Mutating a nanobody against an ester cyclase

The target is an ester cyclase from Pseudomonadota.

Target sequence: MSQPGNATANSHRALIQQAFALQNAHEADALAALHAPDSVFQDIPLQAFPNGHEEMKTLWRDTWASLSNFTMDPDFIIADETGGAASFTMSGTHTGDFPGYPATGNTFSLKGASVIRIVDGKIVEWIDYWSTGDLEQQLQAR

Starting nanobody, numbered sequentially along the chain: EVQLVESGGGVVQPGGSLRLSCVASRINFKNYVMAWYRQTPGNQRDWLATIRVDGTTRYADSVKGRFTVSRDNAKNTVYLQMNSLRPEDTALYYCRDLYFDYWGQGTLVTVSS

This is the structural model for those sequences.
């Protein structure tokens, strides 16, 4: 029988894992449903700060359209009663016009991290960190 | 609900200059990455310039050195200064929010002798 803190941490880890699975299934509506209505999503390297679920879904859908087979595969997830963090490998093929970057056809694979807050079983904050320099170098690879 | 309105287009001779403006309403403008695109008839819209939340900029090779993007967050406005204009710069020019698919209606720039 788990203690209350352990049961909450386990449920938060499972929620974070579910969010990555929905991200990788490219299911925008289902992923947004894991977020509270006023959830904060931020992609720090892009400076993409969507306001509300519709902007979040637009950002996700446009990313998936521009980057074929885009995935963010978690390598490590930790969680506690307030939320969690994950490291991931994100990868894809640059087959569409990514904003400001005409398609190159090149593949990429790079590391990143997410920091997540969870309240009452809903994501209230999801912040992604990675390197635009690493991406740009791989998209220009020779 | 979000509105982006471009202005400043017109007819100019080769070698001339124009300054385009784009006024945003009903968004928290300072938190959006803004961009300029242009389109000729029958073609897709081409990216020209981006200005980020922190004020850093990127340019397409075709306009680098001739065009400058800037923003004035107090006026909810992004600008495109276009210098050394060429006939191939003739197009409908659009501003947009880069990530969330808000577009203006465009302003026409014609470069002809």

All structures and outcomes described here are computed predictions, and none has been measured in an experiment.

The first mutant carries V33N, in CDR1 of the binder, where Val33 rests against the target's Gln47. With this mutation, predicted binding to the target drops steeply. The model no longer places the nanobody with any confidence, so there are no new contacts to examine. Asparagine is close to valine in size but polar, which suggests that the position needs a nonpolar side chain, either to meet Gln47 or to support the binder's own loops. The starting design remains the running best.

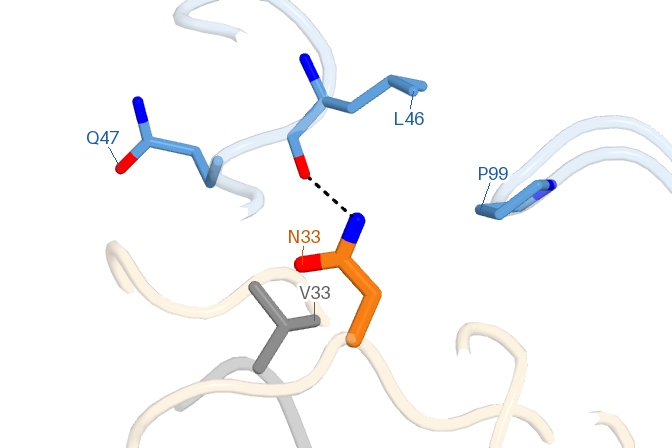
V33N near the target's Leu46, Gln47 and Pro99, with the old side chain in gray, the new one in orange and target residues in blue. Here and below, any dashes link polar atoms that lie close in one sampled model; only those that persist from model to model count as bonds in the text.

The next mutant combines R58K in CDR2 with L98A in CDR3. The binder's Arg58 hydrogen-bonds to the backbone of the target's Gly100 and lies against Tyr101, while the binder's Leu98 contacts Pro99 in the same target loop. Grafting the pair onto the running best improves its predicted grip on the target. Lys58 keeps the backbone hydrogen bond and adds a salt bridge to Glu136 on a target helix, whereas Ala98 only grazes Pro99. Elsewhere, the binder's Tyr99 reaches the target's Phe98, and the binder's Arg26 replaces Tyr32 as a partner of the target's Glu55. The new charge pairing may help, as may reduced crowding at position 98, but the effects cannot be separated. Both mutations are carried forward.

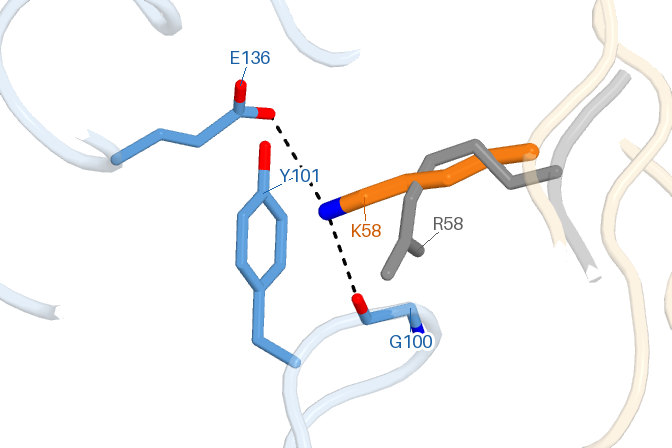
R58K, shown with the target's Gly100, Tyr101 and Glu136.

D101G removes the side chain of Asp101 in CDR3, which makes only glancing contact with the target's Thr58. Following this mutation, modelled binding is enhanced. Gly101 has no lasting contact with the target, but the binder's Tyr32 returns to the target's Glu55 in place of Arg26, and the binder's Asp54 settles against the target's Gln47. The binder's Tyr99 moves off the target's Pro99. The benefit is probably indirect: glycine may let CDR3 bend more comfortably, and it removes a negative charge near the target helix that bears Glu55 and Asp62. D101G joins the running best.

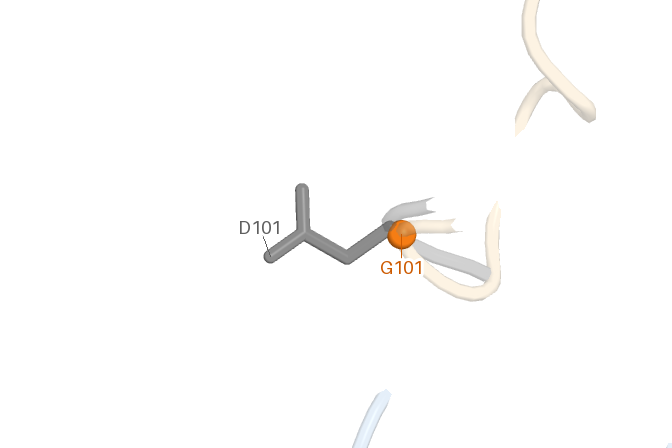
D101G in the binder, with no target residue near enough to be drawn.

Y99Q alters a well-connected CDR3 residue. Tyr99 hydrogen-bonds to the backbone of the target's Leu46 and nestles among Leu46, Ala48, Leu59 and Phe98. In the prediction, this mutation seems to hurt binding badly. Gln99 preserves the hydrogen bond but packs only against Ala48. The binder's Lys58 also lets go of the target's Gly100, and its Phe100 leaves the target's Phe49; a new salt bridge from the binder's Arg96 to the target's Asp62 does not compensate. The hydrogen bond alone appears insufficient, probably because this largely hydrophobic pocket needs the broad surface of a ring. Tyr99 is retained.

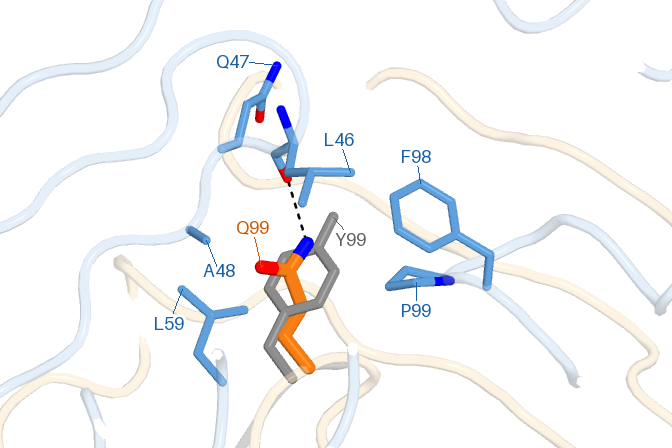
Y99Q among the target's Leu46, Ala48, Leu59, Phe98 and Pro99.

N31E places an acid in CDR1, where Asn31 just brushes the target's Gln47 and Phe49. The predicted affinity conferred by N31E trails that of the running best by a wide margin, and no reliable binding arrangement emerges. The faint contacts of Asn31 do not explain so large an effect. One possibility is that a longer, charged side chain is poorly accommodated beside the nonpolar ring of Phe49. The mutation is dropped.

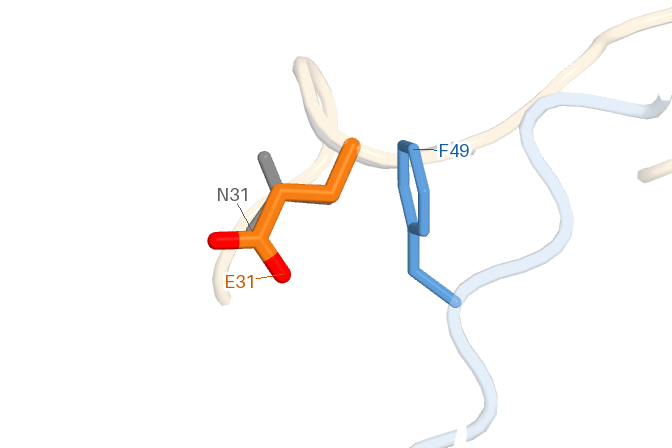
N31E laid onto the pose of the earlier design, beside the target's Phe49.

K58N shortens and neutralizes the binder's Lys58, which lies against the target's Gly100, hydrogen-bonds to its backbone and pairs with the target's Glu136. Once this mutation is made, the binder is expected to hold the target much more loosely. Asn58 scarcely reaches Gly100, and both the hydrogen bond and the salt bridge disappear. The binder's Tyr32 and Arg52 also lose their hydrogen bonds to the target. A long, positively charged side chain seems best suited to spanning this gap, so Lys58 stays.

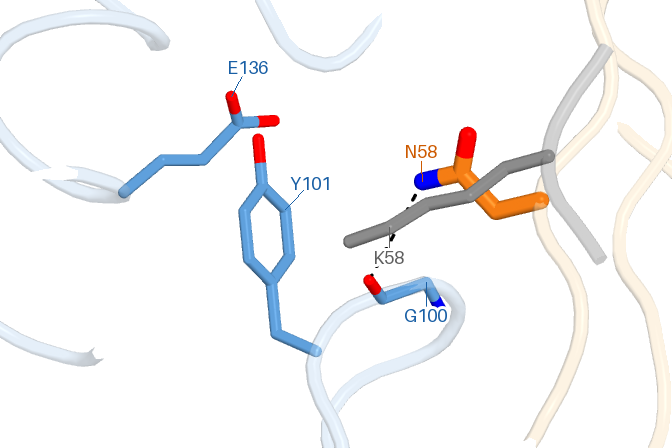
K58N with the target's Gly100, Tyr101 and Glu136.

D54G acts on CDR2, where Asp54 sits against the target's Gln47 and hydrogen-bonds to it through both backbone and side chain. Given D54G, computed binding drops sharply. Gly54 keeps no stable contact with the target, and the neighbouring Val53 comes away from the target's Phe49. A carboxylate is a good acceptor for a glutamine amide, and the loss of even the backbone bond suggests that the aspartate also helps hold this turn in shape. The running best keeps Asp54.

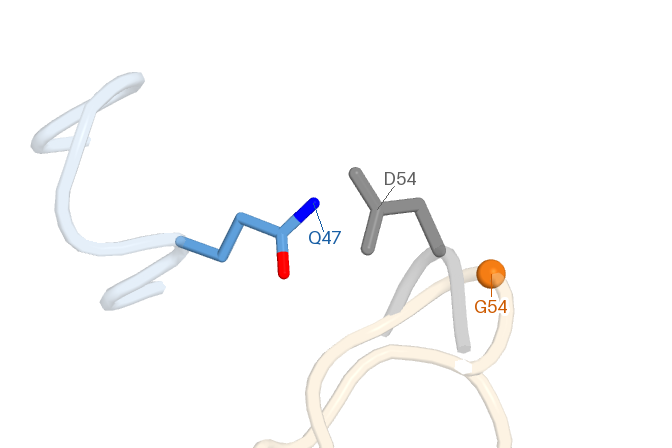
D54G next to the target's Gln47.

Another mutant pairs N31G in CDR1 with T50D in CDR2. Both original residues make only marginal contact, Asn31 with the target's Gln47 and Phe49, and Thr50 with its Pro99 and Gly100. Grafting these mutations onto the running best leaves its predicted grip essentially unchanged. Gly31 skims Phe49 and Asp50 skims Gly100, while contacts elsewhere shift in both directions. Unless opposing effects cancel, the Asn31 side chain is dispensable, which would mean that N31E suffers from what glutamate adds. Neither mutation is carried forward.

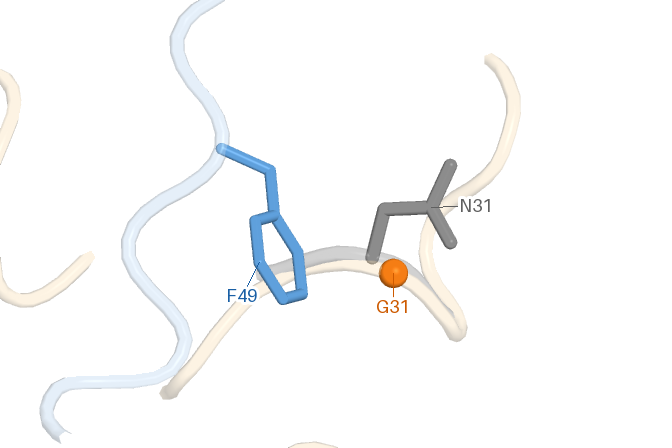
N31G beside the target's Phe49.

A98I and Y99I together put adjacent isoleucines into CDR3. In the running best, Ala98 rests on the target's Pro99, and Tyr99 occupies the pocket lined by the target's Leu46, Ala48, Leu59 and Phe98. Following the double mutation, predicted binding is greatly reduced, and the model cannot settle on a bound position. Isoleucine has neither a ring nor a hydrogen-bonding side chain, and its branching close to the backbone may distort the loop. Either mutation, or both, could be responsible, and both are discarded.

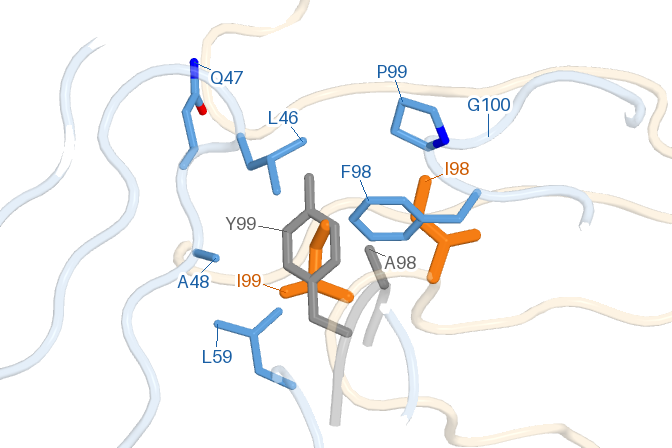
Y99I and A98I with the target's Leu46, Ala48, Leu59, Phe98, Pro99 and Gly100.

T50M lengthens the side chain at binder position 50, where threonine only just meets the target's Pro99 and Gly100. Judging by the prediction, this mutation seems to help binding. Met50 now packs against both residues. Nearby, the binder's Lys58 gains contact with the target's Tyr101 and its Tyr99 regains the target's Pro99, although Lys58 gives up its salt bridge and the binder's Arg52 loses a hydrogen bond to the backbone of the target's Pro45. Flexible, nonpolar methionine probably fills space over the proline and glycine that threonine is too short to occupy. T50M becomes part of the running best.

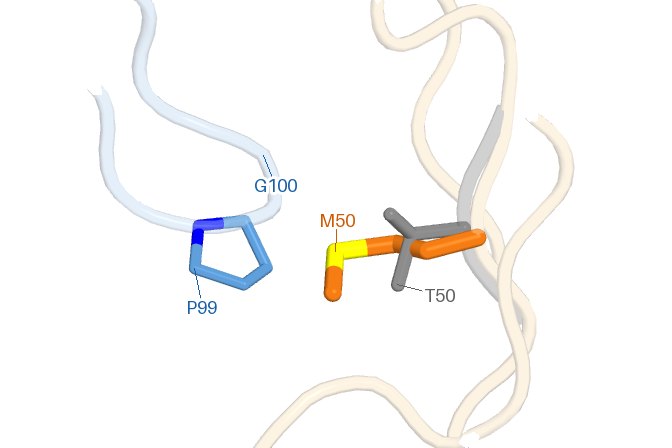
T50M with the target's Pro99 and Gly100.

Y32P and Y99R replace a tyrosine in CDR1 and another in CDR3. Tyr32 leans on the target's Glu55 and hydrogen-bonds to it, while Tyr99 fills its pocket, which again includes the target's Pro99. The affinity computed for this mutant falls far short of that of the running best, and no trustworthy complex is obtained. Proline cannot donate the hydrogen bond to Glu55 and may kink CDR1, and arginine brings a charge into nonpolar surroundings. How much each contributes is unknown. Both tyrosines stay.

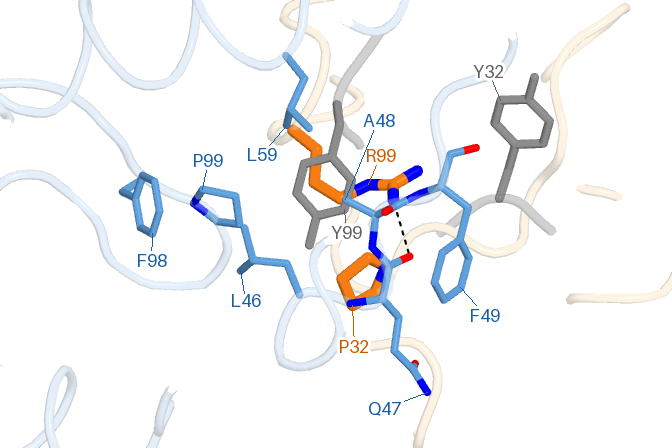
Y99R and Y32P, shown with target residues including Leu46, Ala48, Phe49, Leu59 and Phe98.

K58L and A98F both face the target loop running from Phe98 to Pro102. The binder's Lys58 bonds to the Gly100 backbone and lies along Tyr101 in that loop, and the binder's Ala98 touches Pro99. With both mutations in place, the nanobody is predicted to bind far more loosely. Leu58 loses the hydrogen bond and hardly reaches Tyr101. The new phenylalanine does contact the target's Phe98 and Pro99, but the binder's Met50 and Tyr99 lose Pro99, and its framework residue Trp47 loses Pro102. The ring may crowd out its neighbours, though K58N suggests that losing the lysine could be costly enough alone. The running best is unchanged.

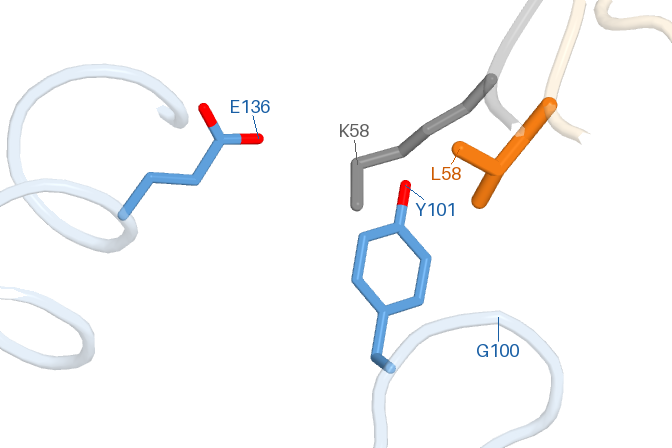
K58L near the target's Gly100, Tyr101 and Glu136.

Y99L exchanges an aromatic side chain for an aliphatic one. The binder's Tyr99 contacts the target's Leu46, Ala48, Leu59, Phe98 and Pro99, and bonds to the Leu46 backbone. With Y99L, predicted binding drops. Leu99 retains Ala48 and Phe98 but loses the rest, including the hydrogen bond. The setback is milder than the one from Y99Q on the earlier running best, consistent with a pocket that accepts nonpolar surface but is only partly filled by leucine. The mutation is not kept.

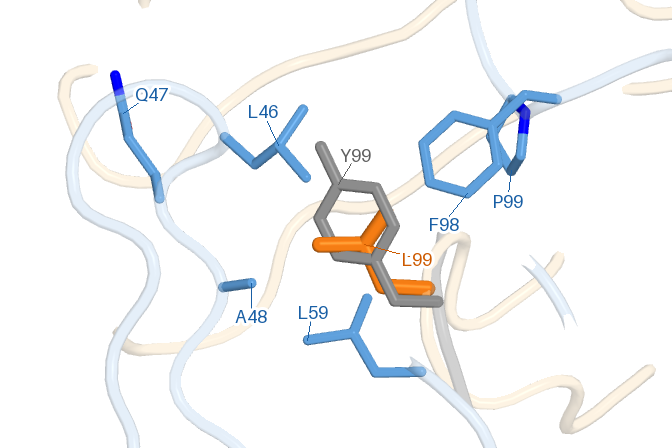
Y99L among the target's Leu46, Ala48, Leu59, Phe98 and Pro99.

Y99E puts a carboxylate at the same binder position, in place of the ring that lies against the target's Leu46, Leu59 and their neighbours. Following this mutation, modelled binding is severely reduced, and the nanobody has no dependable placement on the target. Burying a charge among hydrophobic residues is probably costly, and the target's nearby Glu55 may add repulsion. Tyr99 again stays.

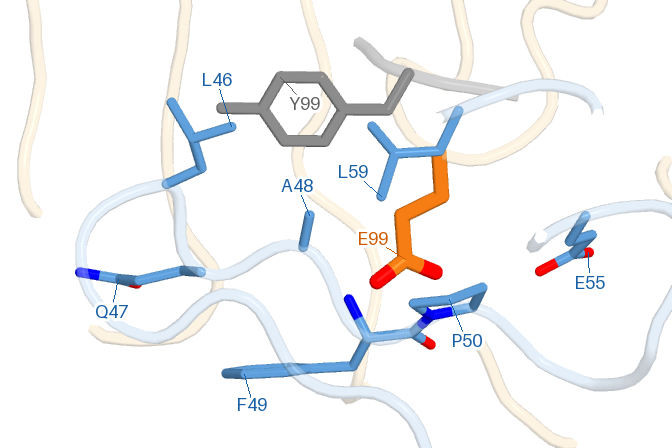
Y99E laid onto the pose of the earlier design, with target residues including Leu46, Ala48, Phe49, Glu55 and Leu59.

R52L in CDR2 is combined with Y99W in CDR3. Arg52 lies against the target's Gln47, and Tyr99 holds its pocket and its bond to the backbone of the target's Leu46. This pair seems to matter little for predicted binding. Leu52 still meets Gln47, and Trp99 reproduces the tyrosine's contacts, hydrogen bond included. The binder's Lys58 trades its bond to the target's Gly100 for the salt bridge to Glu136, and the binder's Met50 slips off the target's Pro99. Tryptophan plausibly serves because it too joins an aromatic surface to a hydrogen-bond donor, although it is not tested alone. Neither mutation is adopted.

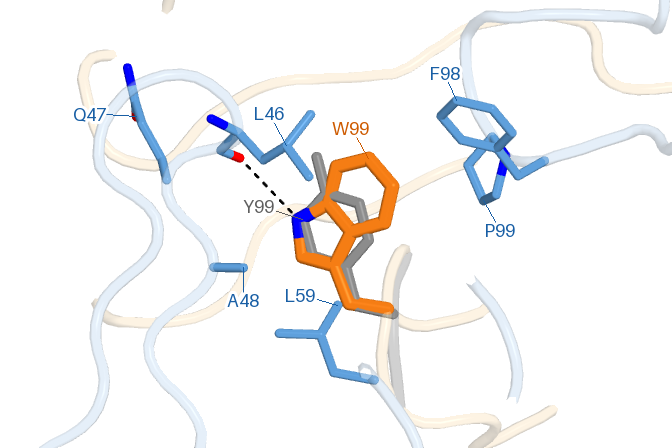
Y99W with the target's Leu46, Ala48, Leu59, Phe98 and Pro99.

The best design overall carries T50M, R58K, L98A and D101G. It is predicted to bind far better than the starting nanobody, and its interface is modelled with confidence.

Final sequence: EVQLVESGGGVVQPGGSLRLSCVASRINFKNYVMAWYRQTPGNQRDWLAMIRVDGTTKYADSVKGRFTVSRDNAKNTVYLQMNSLRPEDTALYYCRDAYFGYWGQGTLVTVSS

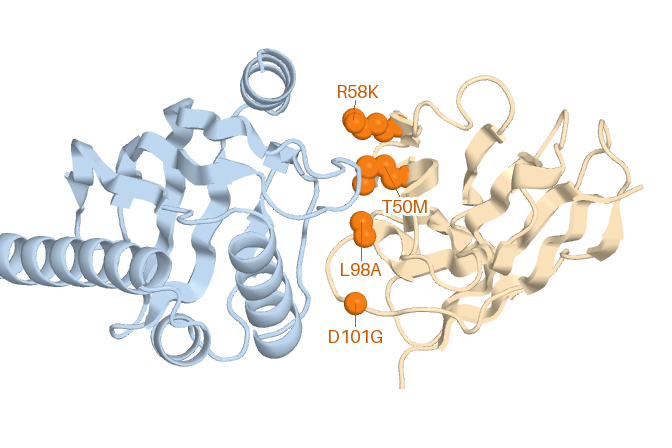
The whole final complex, with the target in pale blue, the binder in pale orange and the side chains that differ from the start as orange spheres.

The predictions favor a binder with a large aromatic hydrogen-bond donor at position 99, filling the target pocket of Leu46, Ala48, Leu59, Phe98 and Pro99. Tyrosine suits it, and tryptophan appears to as well. Beside it, the binder's Phe100 covers the target's Phe49, Pro50 and Leu59, while the binder's Tyr32 and Tyr102 hydrogen-bond to the target's Glu55. The target's Gln47 is held by a small nonpolar residue at binder position 33, by the binder's Val53 and by a hydrogen-bonding aspartate at position 54.

Along the target loop from Pro99 to Pro102, the predictions favor a long nonpolar side chain at binder position 50, alongside Trp47, and a long basic one at 58, paired with a small residue at 98. Glycine is preferred to aspartate at binder position 101. They argue against aliphatic, charged or smaller polar residues at 99, asparagine at 33 or 58, glutamate at 31 and glycine at 54. Isoleucine or phenylalanine at 98, leucine at 58 and proline at 32 also warrant caution, though each appears only alongside another mutation.